User: The target is a bacterial DUF427 domain-containing protein.

Target sequence: MREPGPSHPITITPHPTPVRVRLGGRIVAETRRALKLCEAGYDPVLYLPREDVAADALGPNPKRTFCPYKGEAFYFDLTAGSATREAAAWSYENPFPAVARIRGHVAFYPDRVDAIEA

Starting minibinder sequence: GLDLADYMSDDMSDSQQRRAIIFFGRILLRKAKKFYRKLRRRGDHEIARSPKYAIKRVKRLRRKARDEDEDPEDVYDEMEDVREEYEELAENNQ

A model of the two together, with the target as the first chain:
């Protein structure tokens, strides 16, 4: 476990506007409580509360990745209508303490959904 | 794995230290680029951002190592930090 710092800063702040995720002609997630995670020189990522993601849109995926700063990422397939997108979303189910705020939140790959409106 | 200390000794001049750091940085850069391409091909774009950033950091540190105004010990320490992070990432995302 590595701690965020000057060489690898991480900030998590409330995202002030509604966020909608669209796939297959459907809104698969919608929230006013998204978190914006900014990390090092990376593009920001929006993390949406899992309760605001349509439960029937998330399917299990065995993919796992590890971030030394955030912990283990768990992946989900997204299904909406006839559209299925493999490993299109992820969640840190047991995030390291410095990023504990993203527990219970889901992020989406922009190129594996039809839109992320924020 | 990779170990920058294998290329360094206490009796090296500043010039020798700089050359060792630059050489090691080339090795680490090559490995980080290969790993980045592997993760991209697998669609692991969330985690692929880490070796992409490491590539940027190593390139900057190789430039710093050539700068006579930069203390080679400071450049060594920062390069070692990048190496440690890269090794942990690579070991856990095979």
């Amino acid at each position: 476990m590595r701690e965020p710092g000057p060489s690898h800063p991480i900030t998590i702040t409330p995202h002030p506007t509604p966020v909608r995720v669209r796939l297959g002609g459907r809104i698969v997630a919608e929230t006013r409580r998204a978190l914006k995670l900014c990390e090092a020189g990376y593009d920001p990522v929006l993390y949406l509360p899992r309760e605001d993601v349509a439960a029937d849109a998330l399917g299990p995926n065995p993919k796992r990745t590890f971030c030394p700063y955030k912990g283990e990422a768990f992946y989900f397939d997204l299904t909406a209508g006839s559209a299925t997108r493999e490993a299109a979303a992820w969640s840190y189910e047991n995030p390291f303490p410095a990023v504990a705020r993203i527990r219970g939140h889901v992020a989406f790959y922009p190129d594996r959904v039809d839109a992320i409106e924020a | 794995g990779l170990d920058l200390a294998d290329y360094m000794s206490d009796d090296m001049s500043d010039s020798q230290q700089r050359r060792a750091i630059i050489f090691f940085g080339r090795i680490l850069l090559r490995k980080a680029k290969k790993f980045y391409r592997k993760l991209r091909r697998r669609g692991d774009h969330e985690i692929a951002r880490s070796p992409k950033y490491a590539i940027k950091r190593v390139k900057r540190l190789r430039r710093k190592a050539r700068d006579e105004d930069e203390d080679p010990e400071d450049v060594y320490d920062e390069m070692e930090d990048v190496r440690e992070e890269y090794e942990e990432l690579a070991e856990n995302n095979q």

All structures and binding effects here are computed predictions, not laboratory measurements.

What does R to W at position 42 of the binder do?

Advisor: This mutant comes out far behind the starting design in the prediction. Binder R42, in helix 1, makes a backbone hydrogen bond to target K63, and with W the binder cannot be placed reliably. W has the same backbone atoms, so that bond alone does not explain the drop. The starting design remains the template, the best design so far.

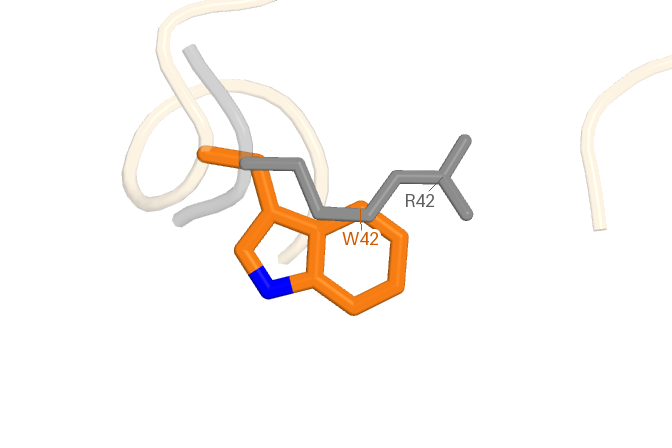
R to W at position 42, with the old side chain gray and the new one orange; target residues, blue in close-ups, are too distant to appear here. Dashes in these pictures mark polar contacts in a single prediction; the discussion ignores those that don't recur across predictions.

User: What about N to S at position 93?

Advisor: The replacement is computed to be strongly unfavorable, so the template keeps N93. This loop residue rests against target F66 and hydrogen-bonds to its backbone, whereas the mutant's binding mode is uncertain. S may be too short to do both jobs.

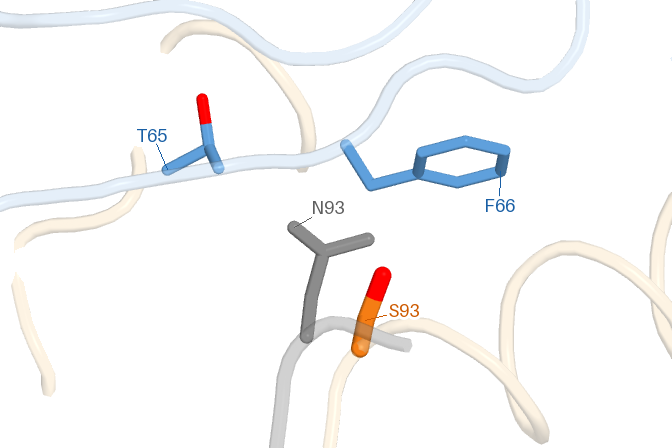
N to S at position 93, beside target T65 and F66.

User: And D to I at position 44?

Advisor: It falls far behind in the prediction and is dropped. The binder's loop residue D44 lies against target K63 and T65, forming a salt bridge with K63. No dependable complex emerges with I, plausibly because a hydrocarbon side chain cannot pair with that positive charge.

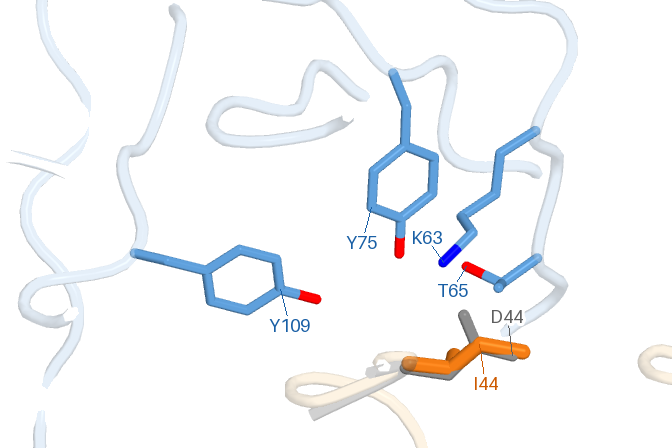
D to I at position 44, overlaid on the template's pose, with target K63, T65, Y75 and Y109.

User: How does a mutant fare with R to G at position 49, Y to R at position 53 and E to D at position 85?

Advisor: The combination is computed to be highly unfavorable, and the template stands. Binder R49 and Y53 both lean on target Y42 and hydrogen-bond to the target backbone, at D43 and S7 respectively. Binder E85 forms a salt bridge with target R2 and a hydrogen bond with target Y69. The mutant has no trustworthy placement, and the loss cannot be assigned to one replacement.

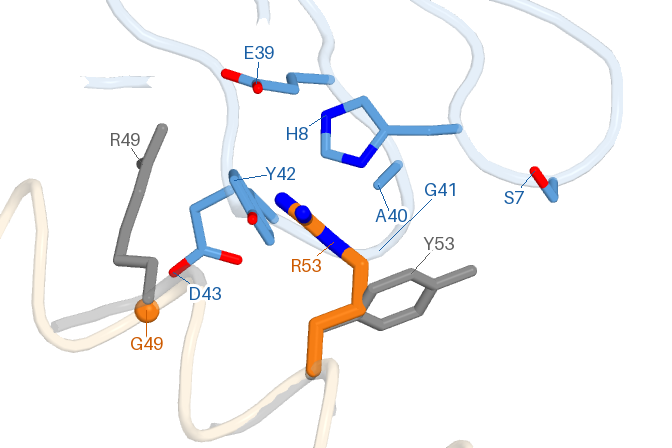
R to G at position 49 and Y to R at position 53, overlaid on the template's pose, near target S7, A40, Y42 and D43.

User: What happens with H to Y at position 45?

Advisor: This one comes out far ahead in the prediction and becomes the template. At this helix 2 position, H and Y both sit against target Y109 and make a backbone hydrogen bond to it. The larger ring may cover its aromatic partner better, though the unchanged contacts do not establish why it helps.

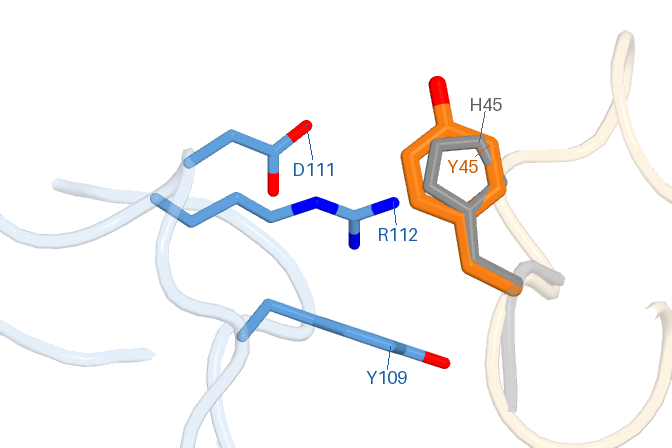
H to Y at position 45, with target Y109, D111 and R112.

User: What about E to V at position 46, I to M at position 47 and E to F at position 85?

Advisor: Together they land far behind the new template in the prediction and are discarded. Binder V46 still touches target W90 and Y109, but loses E46's salt bridge to K70 and hydrogen bonds to Y92 and Y109. Of I47's target partners, T65, F66 and C67, M47 retains only T65. Binder F85 adds contact with target H8 and P68 while giving up polar bonds to R2 and Y69. Despite some new contacts elsewhere, binder Y45 also loses its hold on target Y109. The missing polar bonds may contribute, but the effects are entangled.

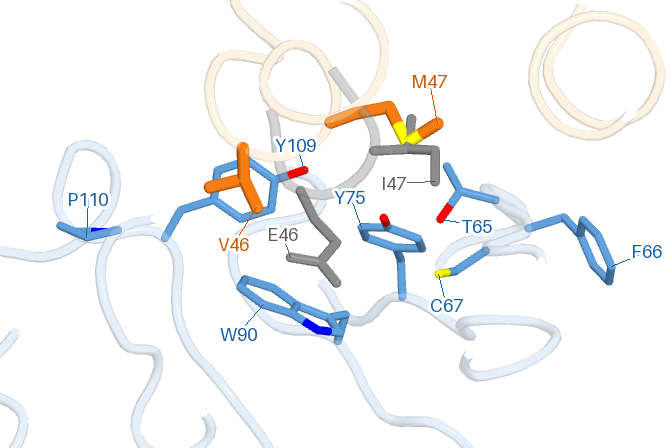
E to V at position 46 and I to M at position 47, among target T65, F66, C67, W90 and Y109.

User: And D to Y at position 44, S to Y at position 50 and Y to F at position 53?

Advisor: That set is computed to be very unfavorable, leaving the template as it is. Binder S50 hydrogen-bonds to target Y42, while Y50 spreads across target H8, E39, Y42, C67 and Y69 and hydrogen-bonds to E39 and K70. However, binder Y44 forfeits the salt bridge to target K63, and binder F53 keeps target Y42 but loses A40 and G41. The backbone bond from binder G43 to target R112 also disappears. Broader contact at one position evidently need not improve the whole.

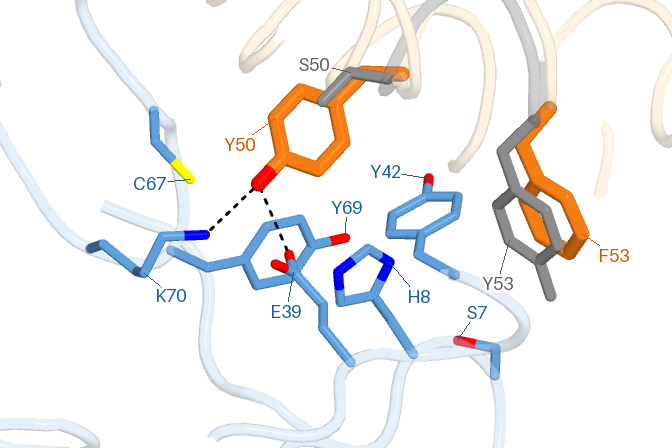
S to Y at position 50 and Y to F at position 53, with target H8, E39, Y42, Y69 and K70.

User: What does K to F at position 31 do?

Advisor: The prediction is essentially level, so the template keeps K31. Neither side chain makes lasting contact with the target from this helix 1 position, which probably explains the indifference.

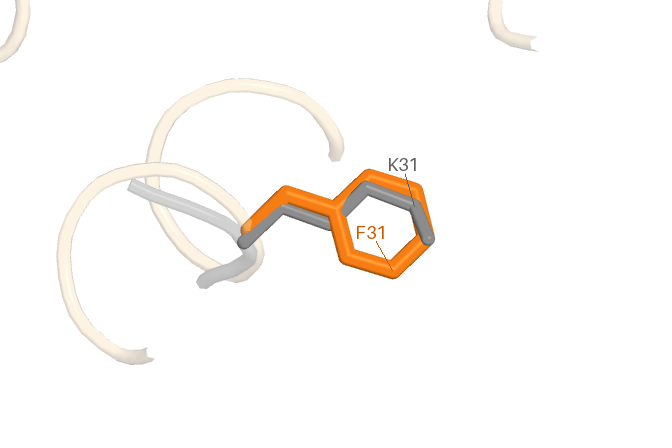
K to F at position 31, with no target residue near enough to draw.

User: How about E to F at position 46?

Advisor: It comes out far behind in the prediction, and E46 stays. Binder E46 lies against target W90 and Y109 while bonding to K70 and Y92. With F, the binder finds no convincing position. Aromatic neighbors might seem to invite a ring, but the site appears to need the carboxylate's charge and hydrogen bonding.

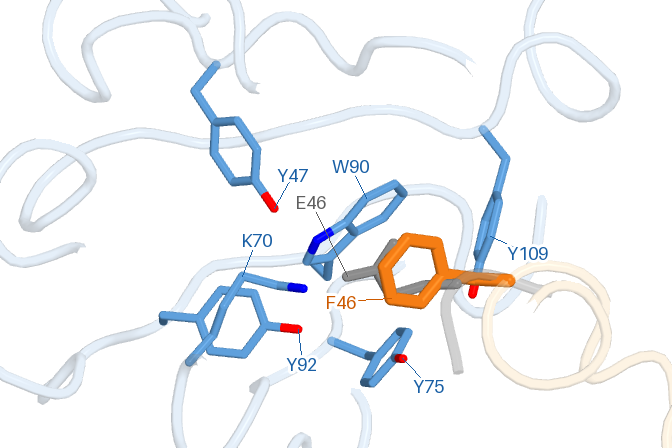
E to F at position 46, among target K70, W90, Y92 and Y109.

User: And I to G at position 47?

Advisor: This is computed to be strongly unfavorable and is not kept. Binder I47 covers target T65, F66 and C67, and the complex becomes uncertain without it. G probably leaves a hydrophobic patch uncovered and may also loosen helix 2.

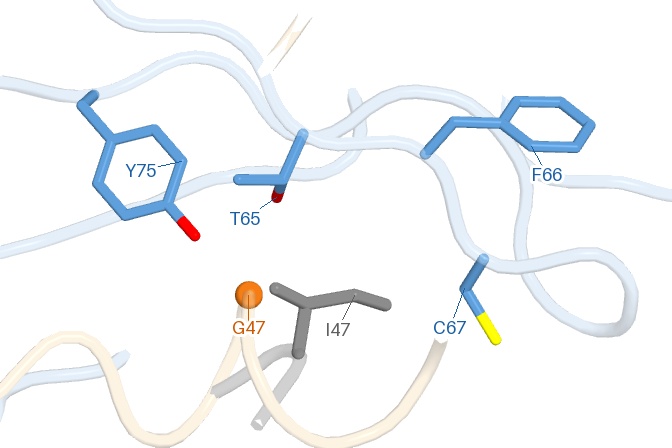
I to G at position 47, facing target T65, F66 and C67.

User: What about D to L at position 81, E to P at position 88 and N to L at position 93?

Advisor: The prediction puts this mutant far behind, so the template is unchanged. Binder D81 pairs with target R2, binder E88 rests on target F66 and P68, and binder N93 bonds to the F66 backbone. The mutant cannot be positioned with confidence. L side chains can make neither polar interaction, and P may disrupt helix 3, but their shares are unknown.

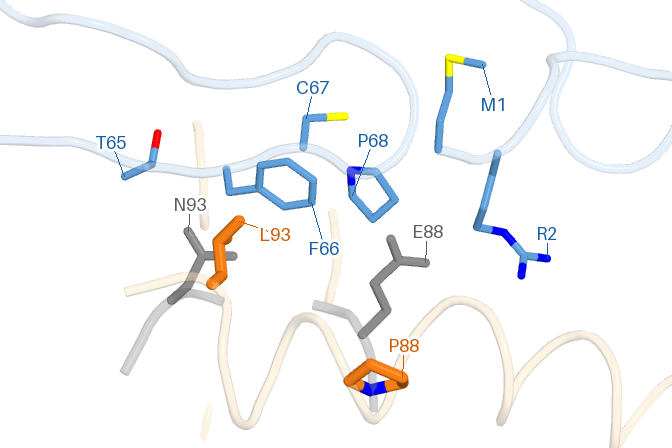
E to P at position 88 and N to L at position 93, overlaid on the template's pose, near target R2, F66 and P68.

User: What happens with A to L at position 54?

Advisor: The replacement is computed to be favorable, and L54 joins Y45 in the template. Neither A nor L steadily touches the target, yet binder E84 and E88 gain salt bridges to target R2. The effect is presumably indirect, perhaps through a shift in how the binder's helices fit together.

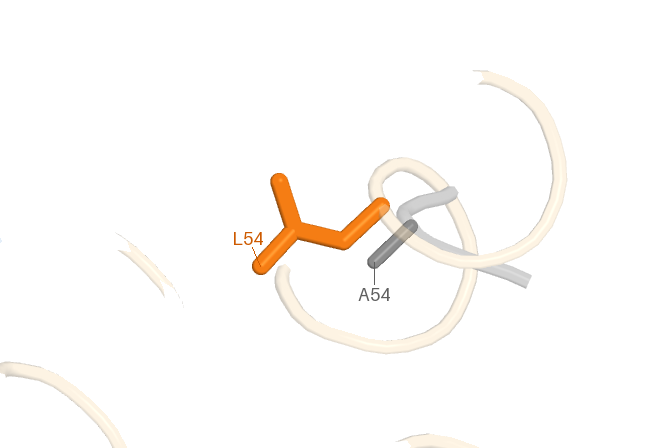
A to L at position 54, with no target residue close enough to show.

User: And S to E at position 15?

Advisor: It comes out about even in the prediction, and the template retains S15. This helix 1 position has no persistent target partner with either residue, so the added charge seems to matter little.

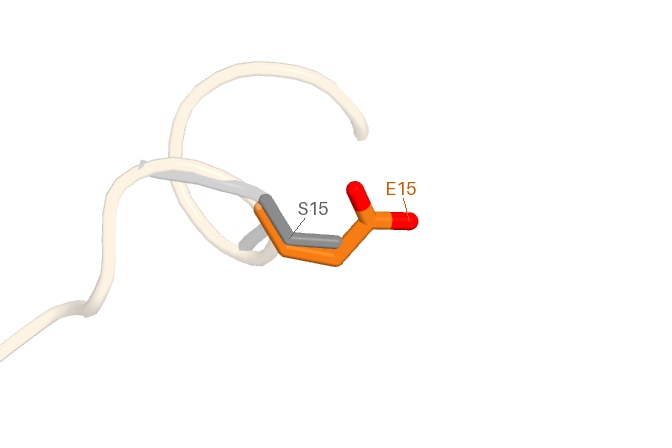
S to E at position 15, with no target residue within drawing range.

User: How does E to D at position 46 fare?

Advisor: It is computed to be highly unfavorable and is set aside. The well-defined complex, with binder E46 bonded to target K70 and Y92, gives way to an uncertain one. D keeps the charge but is one methylene shorter. Taken with F and the mutant containing V, this suggests that the site needs both a carboxylate and enough reach.

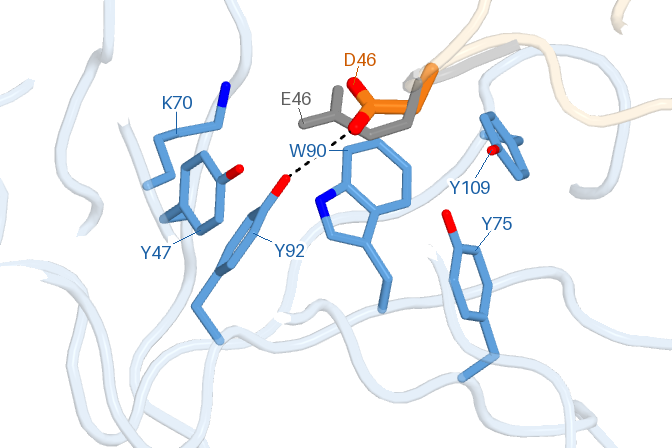
E to D at position 46, with target K70, W90, Y92 and Y109.

User: What about S to N at position 50, E to I at position 88 and A to V at position 90?

Advisor: This mutant comes out ahead in the prediction, and all three replacements enter the template. Binder S50 only grazes target Y42, while N50 also brushes C67, P68 and Y69. Binder I88 loses the salt bridge to target R2 but stays against F66 and P68, a nonpolar surface that plausibly suits it. Position 90 has no steady target contact either way. No single replacement can be credited.

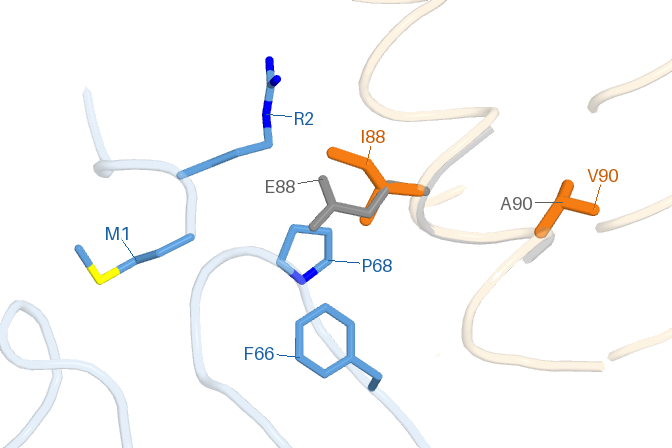
E to I at position 88 and A to V at position 90, with target M1, R2, F66 and P68.

User: What does R to L at position 49 do?

Advisor: In the prediction it falls far behind, so R49 stays. Both binder residues lie against target Y42 and make a backbone hydrogen bond to it. L even removes a positive charge near target K70, and binder N50 gains a backbone bond to target Y42. These contacts do not account for the loss.

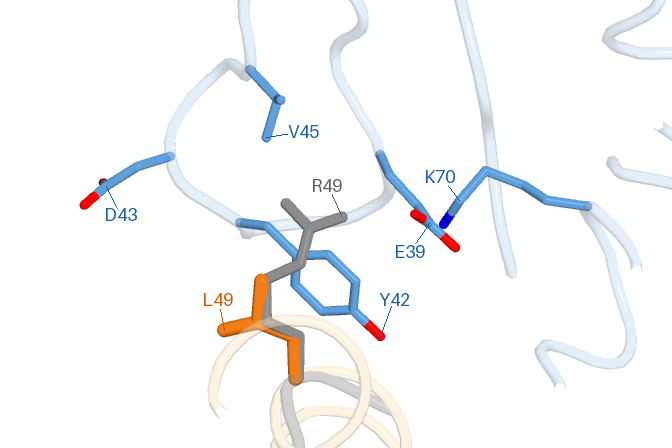
R to L at position 49, near target E39, Y42, D43 and K70.

User: And R to L at position 49 together with N to K at position 50 and K to R at position 52?

Advisor: The trio is computed to be strongly unfavorable and is not adopted. In the template, binder R49 rests on target Y42, binder N50 makes only glancing contacts, and binder K52 has no stable partner on the target. The mutant yields no reliable arrangement. L49 is already costly alone, and the other replacements do not rescue it.

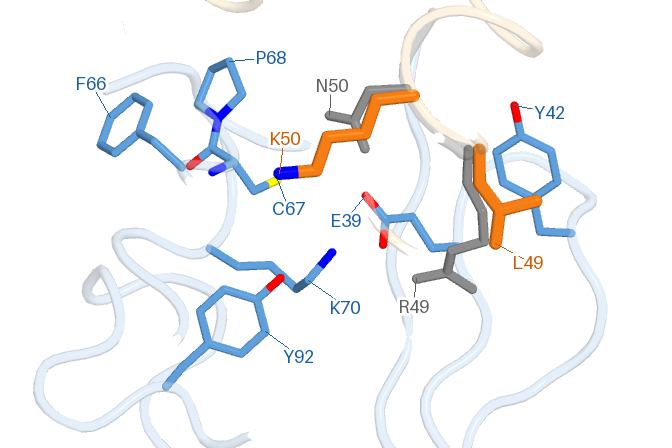
R to L at position 49 and N to K at position 50, overlaid on the template's pose, with target Y42, C67, P68 and K70.

User: Which design is best overall, and what does this target want from a binder?

Advisor: The best is the current template: GLDLADYMSDDMSDSQQRRAIIFFGRILLRKAKKFYRKLRRRGDYEIARNPKYLIKRVKRLRRKARDEDEDPEDVYDEMEDVREEYEILVENNQ

It carries H to Y at position 45, S to N at position 50, A to L at position 54, E to I at position 88 and A to V at position 90. It comes out far ahead of the start in the prediction, with a confidently modelled interface.

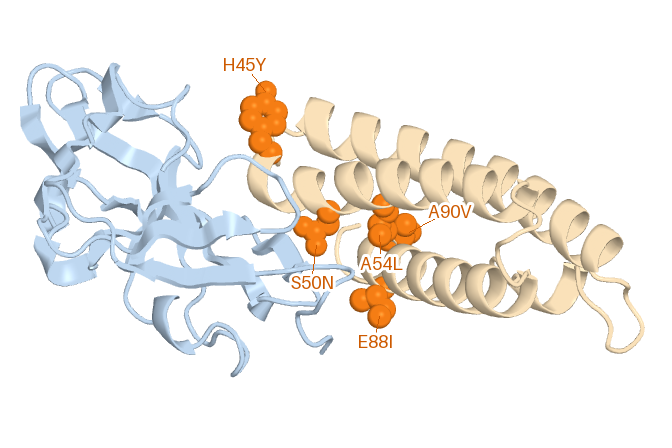
The whole final complex, with the target pale blue, the binder pale orange and side chains that differ from the start as orange spheres.

In and around binder helix 2, the predictions favor an acidic D44 beside target K63, an aromatic Y45 on target Y109, a full-length E46 reaching target K70 and Y92, and a hydrophobic I47 over target T65 to C67. They also favor keeping R49 against target Y42, which binder Y53 contacts too, although Y53 is never changed alone. L54 appears to help indirectly.

Along helix 3, the favored design presents acidic D81, E84 and E85 to target R2. Binder I88, L89 and N92 cover the target's F66 and P68 patch, and the amide of N93 bonds to the F66 backbone. The support for N50, I88 and V90 applies only to the group.

The predictions argue against removing the charge at binder position 44, shortening or neutralizing E46, stripping away the I47 side chain, or placing W at 42, L at 49 or S at 93. Y or K at 50 and P at 88 are suspect, though seen only in combinations. Overall, they favor adding nonpolar bulk selectively while preserving the polar anchors at binder positions 44, 46 and 93.